# Reading a nanobody interface, substitution by substitution

The binder covers a mostly helical surface of a STAS-like domain-containing protein from Legionella, where hydrophobic side chains lie among polar and positively charged ones. It is a nanobody of 124 residues, with binding loops called CDR1, CDR2 and CDR3. Nothing here is measured in an experiment: structures and binding effects alike are computational predictions.

Target sequence: MTSFKINLKDMIASEPSRASAVNIRKEILNLLKVYDTVQLDLKNVNFTPSVADEIIGVLATELGAVIFKQKIHLINVSESQKALMSHVVARRLINSEKSFHKL

Starting nanobody: QVQLQESGGGLVQAGGSLRLSCATSTHLSSILFVAWFRQAPGKEREFVAVLDFFEGDTDYANSVKNRFTISRDNAKNTVYLQMNSLKPEDTAVYYCAANDLDLDLILNGVFTNWGQGTQVTVSS

Co-folded model of the target and the binder:
């Protein structure tokens, strides 16, 4: 029943790195230990595909589709961000659903 | 909702080639992934190839690598599977599948739309 809102713009530096993206994802996972849901506010966030994948794509893999849908709520999502979010999530779920081996 | 229709199947001798087509009802720019699957009688449906429209890369099942090529023609809203050096074990019904841009639909099932399939038969 409890929710925590993250203003993602405040957490992403003007020059985001792989390490900062990983740390943001770890913080989201830690918040889910305390809160039932996390709201990710995407207003004015400028994602690269790699940063979007590290935060959102990998998060979908770690939680799985059911838990991700239940606990992660993206808000203030622009049309371009919507396509990017859908892509990084779908790509990760395709790889984990396993009709599909990368070796 | 994307509608998909496969074509180009048929009977071919081992070592031959076929090109399958997957025509989409919408512009390809609104699609994230198109994949080919196949199902032989009495077997589970298996992955063959995938095209990522966003990144532009492709991937293949090990059993078809270097023989099959997935490609697209945006002007025709069509994805192709070029199948070379065909073997009898490639005999199956081939399906194309796609997902929408809708994250809620993706979270319920990765490939949301499927064609009806096209038969490929490879004679020895």
């Amino acid at each position: 029943m409890t929710s925590f809102k993250i203003n993602l713009k405040d957490m992403i530096a003007s020059e985001p790195s792989r390490a900062s993206a990983v740390n943001i994802r770890k913080e989201i996972l830690n918040l889910l230990k305390v809160y039932d849901t996390v709201q990710l506010d995407l207003k004015n966030v400028n994602f690269t595909p790699s940063v979007a994948d590290e935060i959102i794509g990998v998060l979908a893999t770690e939680l799985g589709a059911v838990i991700f849908k239940q606990k992660i709520h993206l808000i203030n999502v622009s049309e371009s961000q919507k396509a990017l979010m859908s892509h990084v999530v779908a790509r990760r779920l395709i790889n984990s659903e396993k009709s599909f081996h990368k070796l | 909702q994307v509608q998909l229709q496969e074509s180009g199947g048929g009977l071919v001798q081992a070592g031959g080639s076929l090109r399958l087509s997957c025509a989409t009802s919408t512009h390809l720019s609104s699609i994230l992934f198109v994949a080919w699957f196949r199902q032989a009688p009495g077997k589970e449906r298996e992955f063959v190839a995938v095209l990522d429209f966003f990144e532009g890369d492709t991937d293949y099942a090990n059993s078809v690598k270097n023989r099959f090529t997935i490609s697209r023609d945006n002007a025709k809203n069509t994805v192709y599977l070029q199948m070379n050096s065909l073997k009898p074990e490639d005999t199956a019904v081939y399906y194309c599948a796609a997902n929408d841009l809708d994250l809620d639909l993706i979270l319920n099932g990765v490939f949301t739309n499927w064609g009806q399939g096209t038969q490929v038969t490879v004679s020895s």

Residues are numbered sequentially along each chain, not by an antibody scheme. Every substitution is in the binder, and each variant is made from and compared with the parent sequence, meaning the best design so far.

## 1. L32->T + D52->T + L107->F

Problem: Binder L32 rests on target S86 and H87, D52 hydrogen-bonds to target H87 and pairs with R91, and L107 lies against target A65, F68 and K69. Assume L32->T + D52->T + L107->F is introduced. Is binding predicted to drop?

Solution: Yes, it is predicted to drop sharply, and the parent sequence stays. The binder cannot be placed reliably on the target. Lost charge pairing or added bulk may be responsible, but this variant cannot separate them.

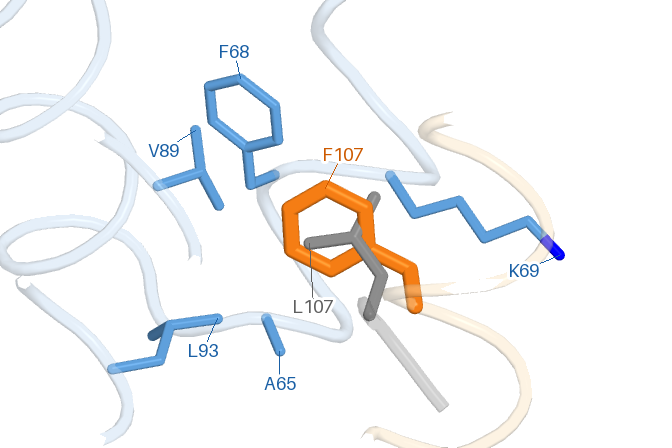
L107->F near target A65, F68, K69, V89 and L93, with the old side chain gray, the new one orange and target residues blue. Here and below, any dashes link polar atoms that lie close in one sampled model; the text counts only contacts that most of the models share.

## 2. L101->P

Problem: In CDR3, the backbone of L101 hydrogen-bonds to target S86. Does L101->P leave predicted affinity intact?

Solution: No, predicted affinity falls steeply, and the variant is set aside. No dependable bound arrangement emerges. Proline restricts the backbone and lacks an amide hydrogen, which may unsettle the loop in this particular sequence context.

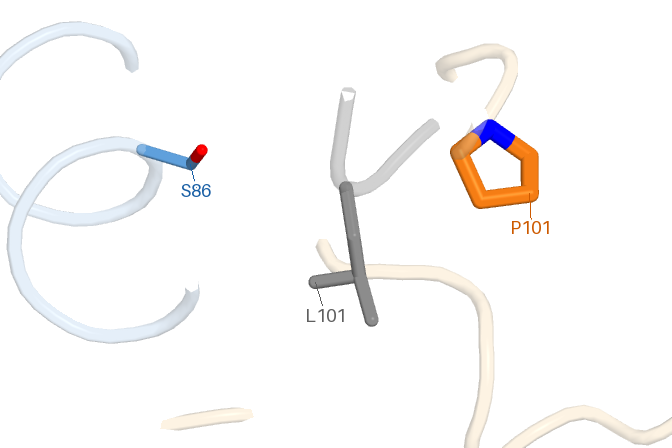
L101->P beside target S86.

## 3. F54->R

Problem: In CDR2, F54 lies across target A83, L84 and H87. Is F54->R likely to make the binder stickier?

Solution: Yes, it is predicted to be stickier, and this becomes the parent sequence. R54 keeps only the contact with target H87, so its contacts do not explain the gain.

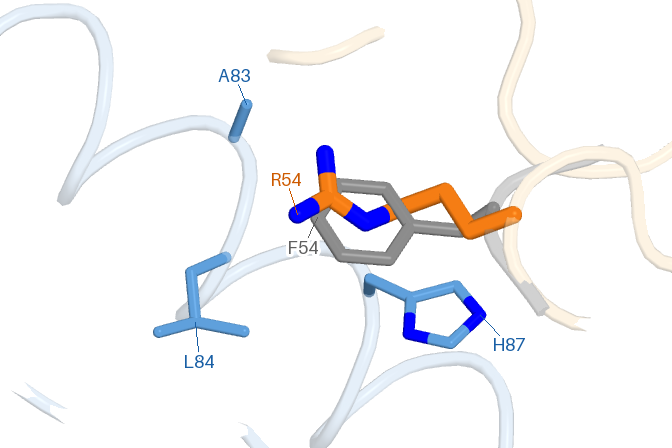
F54->R beside target A83, L84 and H87.

## 4. F33->W

Problem: In CDR1, F33 nestles against target H87, A90, R91 and I94. Would you expect F33->W to loosen the binder's hold?

Solution: Yes, the modelled hold loosens greatly, so F33 stays. The binder's placement becomes uncertain. Tryptophan's larger ring system plausibly overfills a space that suits phenylalanine.

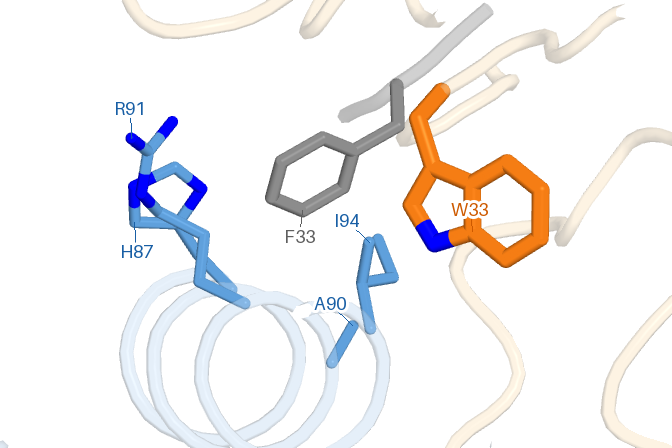
F33->W among target H87, A90, R91 and I94.

## 5. F33->Y + E55->N + D57->W

Problem: Binder F33 meets target H87, A90, R91 and I94, E55 touches target H87 and R91, and D57 forms a salt bridge with that arginine. Suppose F33->Y + E55->N + D57->W is introduced. Is binding predicted to drop?

Solution: Yes, the predicted drop is large, and none is kept. Y33 loses target H87, N55 only grazes R91, and W57 lies against R91, I94 and N95. Binder L103 gains a backbone hydrogen bond to target S86, but binder D52 loses its packing against H87, and binder D59 its salt bridge to K98. Removing acids from a basic surface probably contributes.

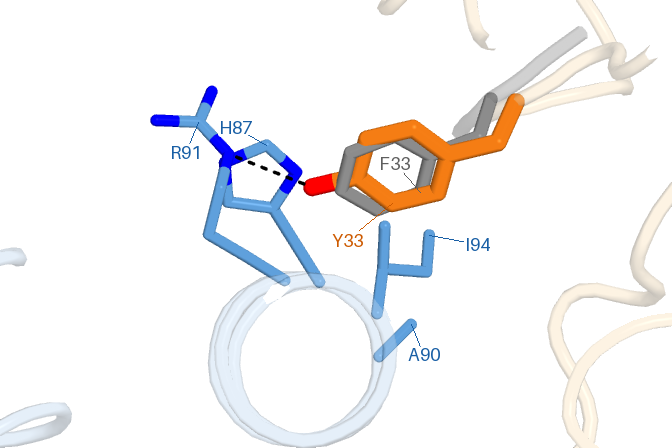
F33->Y among target H87, A90, R91 and I94.

## 6. R54->N + L103->F + L107->V

Problem: Binder R54 touches target H87, L103 touches target V89, and L107 meets target A65, F68 and K69. Does R54->N + L103->F + L107->V preserve predicted affinity?

Solution: No, predicted affinity drops heavily, and the parent sequence stands. The modelled complex is too uncertain to read. Resizing both leucines could spoil the fit of CDR3, though no substitution can be blamed individually.

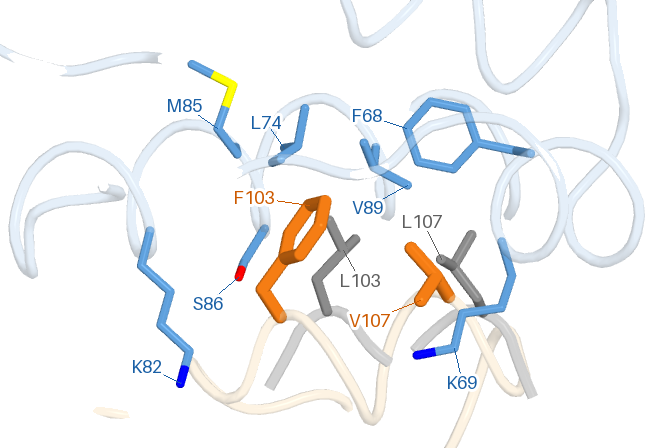
L103->F + L107->V with nearby target residues, including F68, K69, M85, S86 and V89.

## 7. N108->D

Problem: In CDR3, N108 hydrogen-bonds to target K69. Is N108->D likely to make the binder stickier?

Solution: Yes, stronger binding is predicted, and D108 joins the parent sequence. It forms a salt bridge with target K69. Aspartate is nearly the same shape as asparagine, so it probably adds charge attraction without disturbing the fit.

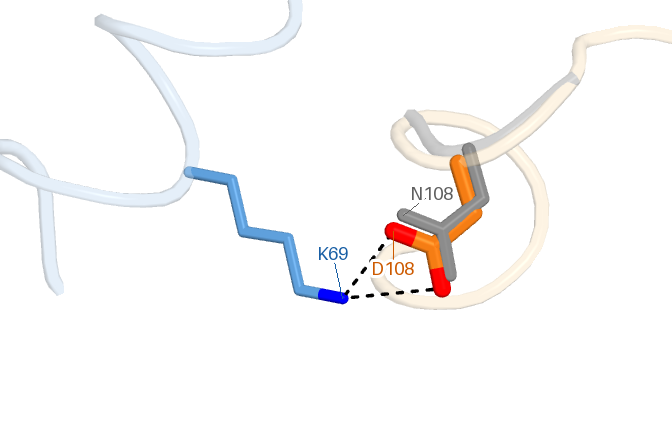
N108->D beside target K69.

## 8. D104->E

Problem: In CDR3, D104 also rests against target K69. Would you expect D104->E to loosen the hold?

Solution: No, the computed hold is about the same, and the parent sequence keeps D104. E104 only brushes the target lysine. The retained negative charge may matter more than close contact, or the position may contribute little.

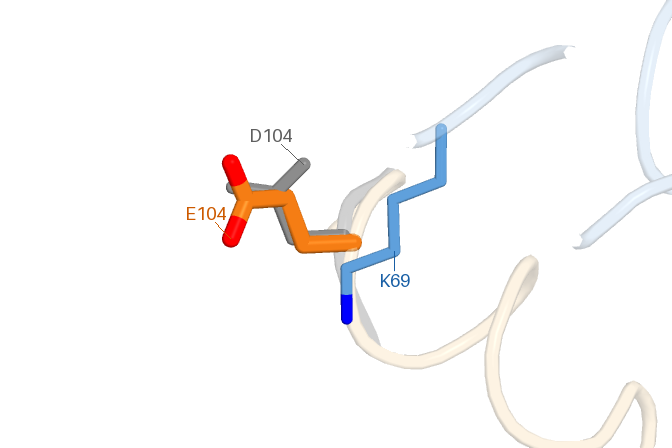
D104->E beside target K69.

## 9. R54->Y + D100->T + L101->P

Problem: Binder R54 touches target H87, D100 has no lasting target contact, and the L101 backbone hydrogen-bonds to target S86. Assume R54->Y + D100->T + L101->P is introduced. Is binding predicted to drop?

Solution: No, it is predicted to rise, and all three carry forward. Y54 covers target A83, L84 and H87, T100 makes no steady contact, and P101 skims target K82, A83 and S86. Proline alone was very costly in variant 2, so the restored aromatic ring may compensate, or the neighbouring threonine may help the loop accommodate it.

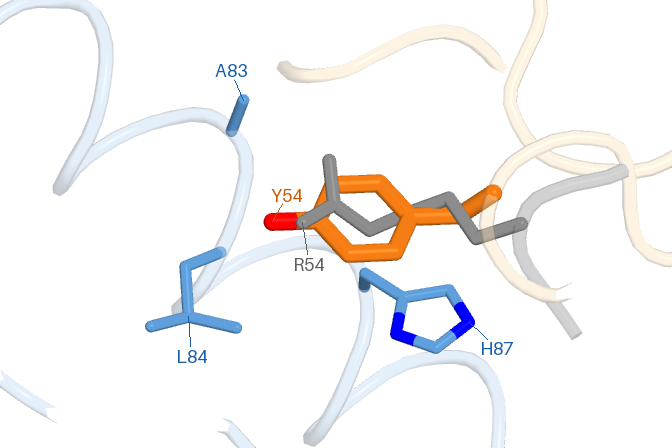
R54->Y beside target A83, L84 and H87.

## 10. L107->F

Problem: In CDR3, L107 sits against target A65, F68 and K69. Does L107->F alone leave predicted affinity intact?

Solution: No, predicted affinity is far lower, so L107 stays. F107 keeps those partners and also reaches target A60, V89 and L93. However, binder L103 trades V89 and its backbone hydrogen bond to S86 for packing against M85 and S86, and binder D104 loses K69. The ring seems to win its contacts by displacing the rest of the loop.

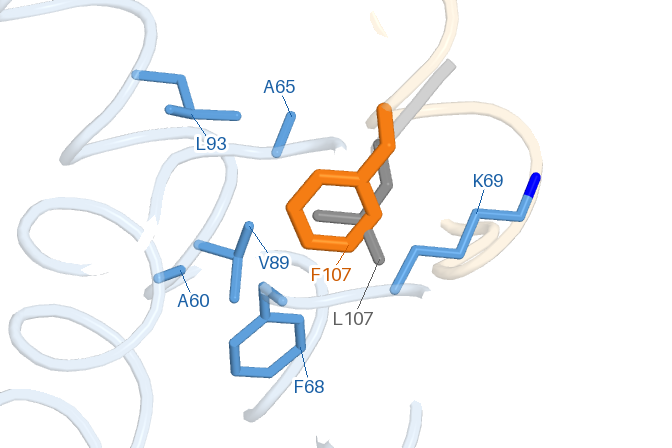
L107->F among target A60, A65, F68, K69, V89 and L93.

## 11. D104->E

Problem: Binder D104 still touches target K69, now in a loop carrying T100 and P101. Is D104->E likely to make this parent sequence stickier?

Solution: No, predicted binding is essentially unchanged, and D104 remains. Glutamate again makes only glancing contact with the target lysine, suggesting that either acid serves.

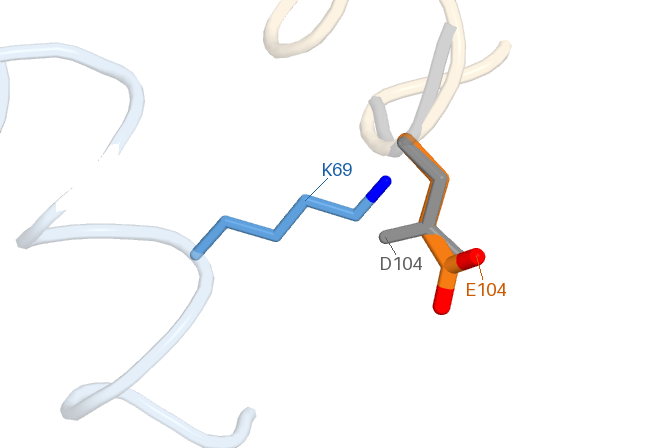
D104->E near target K69.

## 12. L32->F + F33->A + Y54->F + V110->A

Problem: Binder L32 meets target S86 and H87; F33 meets target H87, A90, R91 and I94; Y54 covers target A83, L84 and H87; and V110 touches target L93 and I94. Would you expect L32->F + F33->A + Y54->F + V110->A to loosen the hold?

Solution: Yes, the predicted hold is much looser, and the variant is dropped. F32 adds target A83, but F54 retains only H87, A33 has no steady partner, and A110 hardly reaches I94. The alanines probably leave hydrophobic target surface uncovered, though their effects are not isolated.

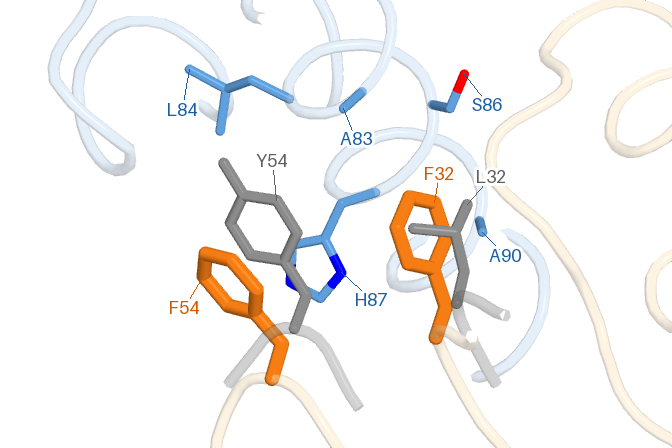
L32->F + Y54->F beside target A83, L84, S86, H87 and A90.

## 13. D52->Q + D57->Q + P101->S

Problem: Binder D52 and D57 form salt bridges with target R91, D52 also hydrogen-bonds to H87, and P101 skims target K82, A83 and S86. Suppose D52->Q + D57->Q + P101->S is introduced. Is binding predicted to drop?

Solution: Yes, it is predicted to drop, and the parent sequence stays. Q52 leans on target R91 and I94, Q57 grazes H87 and R91, and S101 brushes K82 and S86. Binder F111 gains target E97, but binder F33 loses H87, A90 and R91. Neutral glutamines cannot form the salt bridges, a likely part of the cost.

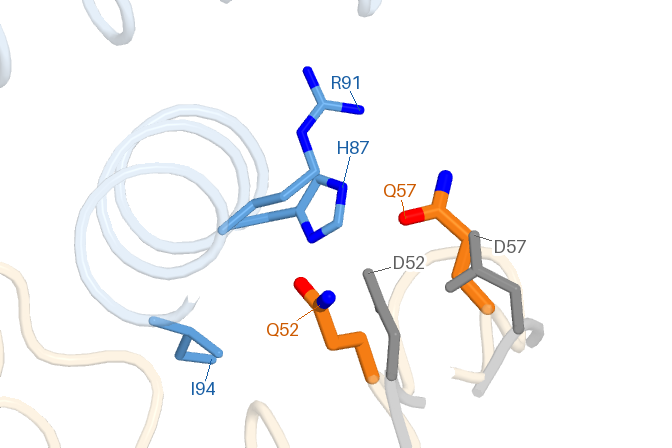
D52->Q + D57->Q beside target H87, R91 and I94.

## 14. D104->E + L105->K + G109->N + T112->Y

Problem: In CDR3, D104 touches target K69, while binder L105, G109 and T112 have no steady target contact. Does D104->E + L105->K + G109->N + T112->Y leave predicted affinity as it is?

Solution: No, predicted affinity increases, and this becomes the parent sequence. E104 grazes target K69, the other new residues make no lasting target contact, and binder V110 gains target A90. Since D104->E alone is neutral, the other substitutions may help by shaping the loop, but the contacts leave this open.

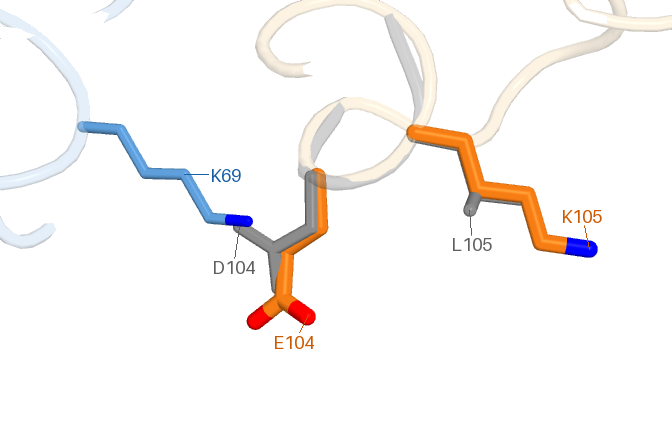
D104->E + L105->K near target K69.

## 15. F111->V

Problem: In CDR3, F111 rests on target I94. Is F111->V likely to make the binder stickier?

Solution: No, it is predicted to be far less sticky, so F111 stays. V111 has no steady target contact, binder F33 loses target H87, A90 and R91, and within the binder F37 now touches L103. The ring at 111 probably supports the surrounding interface as well as covering I94.

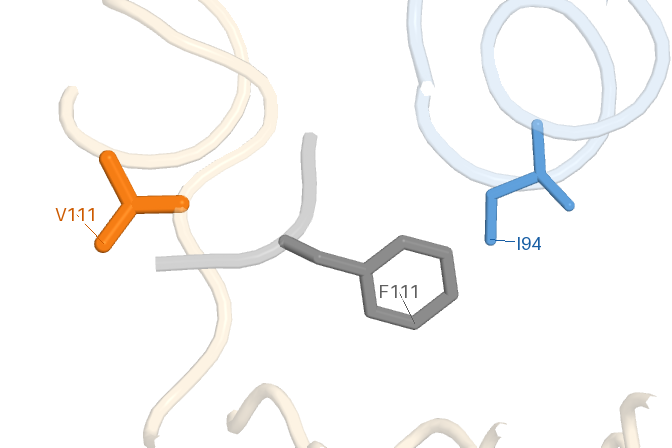
F111->V beside target I94.

## 16. D102->A

Problem: In CDR3, D102 lightly touches target S86. Would you expect D102->A to loosen the hold?

Solution: No, the predicted hold is about level, and the parent sequence is retained. A102 brushes target S86 just as lightly, and binder W114 now touches its own chain's L103. The acid at 102 apparently contributes little.

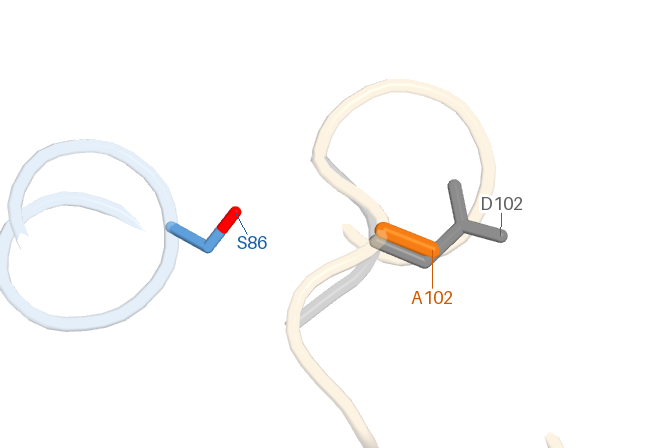
D102->A beside target S86.

## What the predictions favor

The best design is variant 14, with a confidently modelled interface and far better predicted binding than the start. It carries F54->Y + D100->T + L101->P + D104->E + L105->K + N108->D + G109->N + T112->Y.

Final sequence: QVQLQESGGGLVQAGGSLRLSCATSTHLSSILFVAWFRQAPGKEREFVAVLDFYEGDTDYANSVKNRFTISRDNAKNTVYLQMNSLKPEDTAVYYCAANTPDLEKILDNVFYNWGQGTQVTVSS

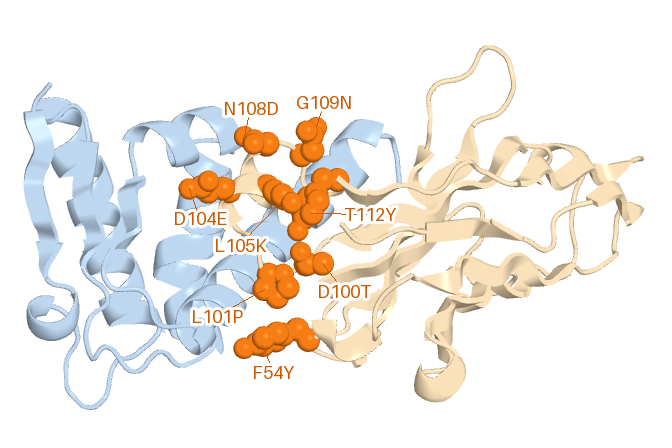
The whole final complex, with the target pale blue, the binder pale orange and side chains that differ from the start as orange spheres.

The predictions favor acids facing the target's basic residues: binder D52 and D57 at R91, D59 at K98, and D108 at K69. The evidence is clearest for D108, which improves predicted binding by itself.

They also favor hydrophobic side chains of closely matched size. Binder F33 and F111 cover target I94, with F33 extending to H87, A90 and R91. Binder L107 fits against target A65, F68 and K69, while binder L32, L103, I106 and V110 line the target helix from S86 to I94, and the L103 backbone hydrogen-bonds to S86. Binder position 54 accepts arginine or tyrosine beside target H87, 104 takes either acid, and 102 tolerates alanine.

The predictions argue against larger side chains at binder positions 33 and 107, valine at 111, and combinations that remove the acids facing target R91. Proline at 101 is favored only alongside its accompanying substitutions, Y54 and T100.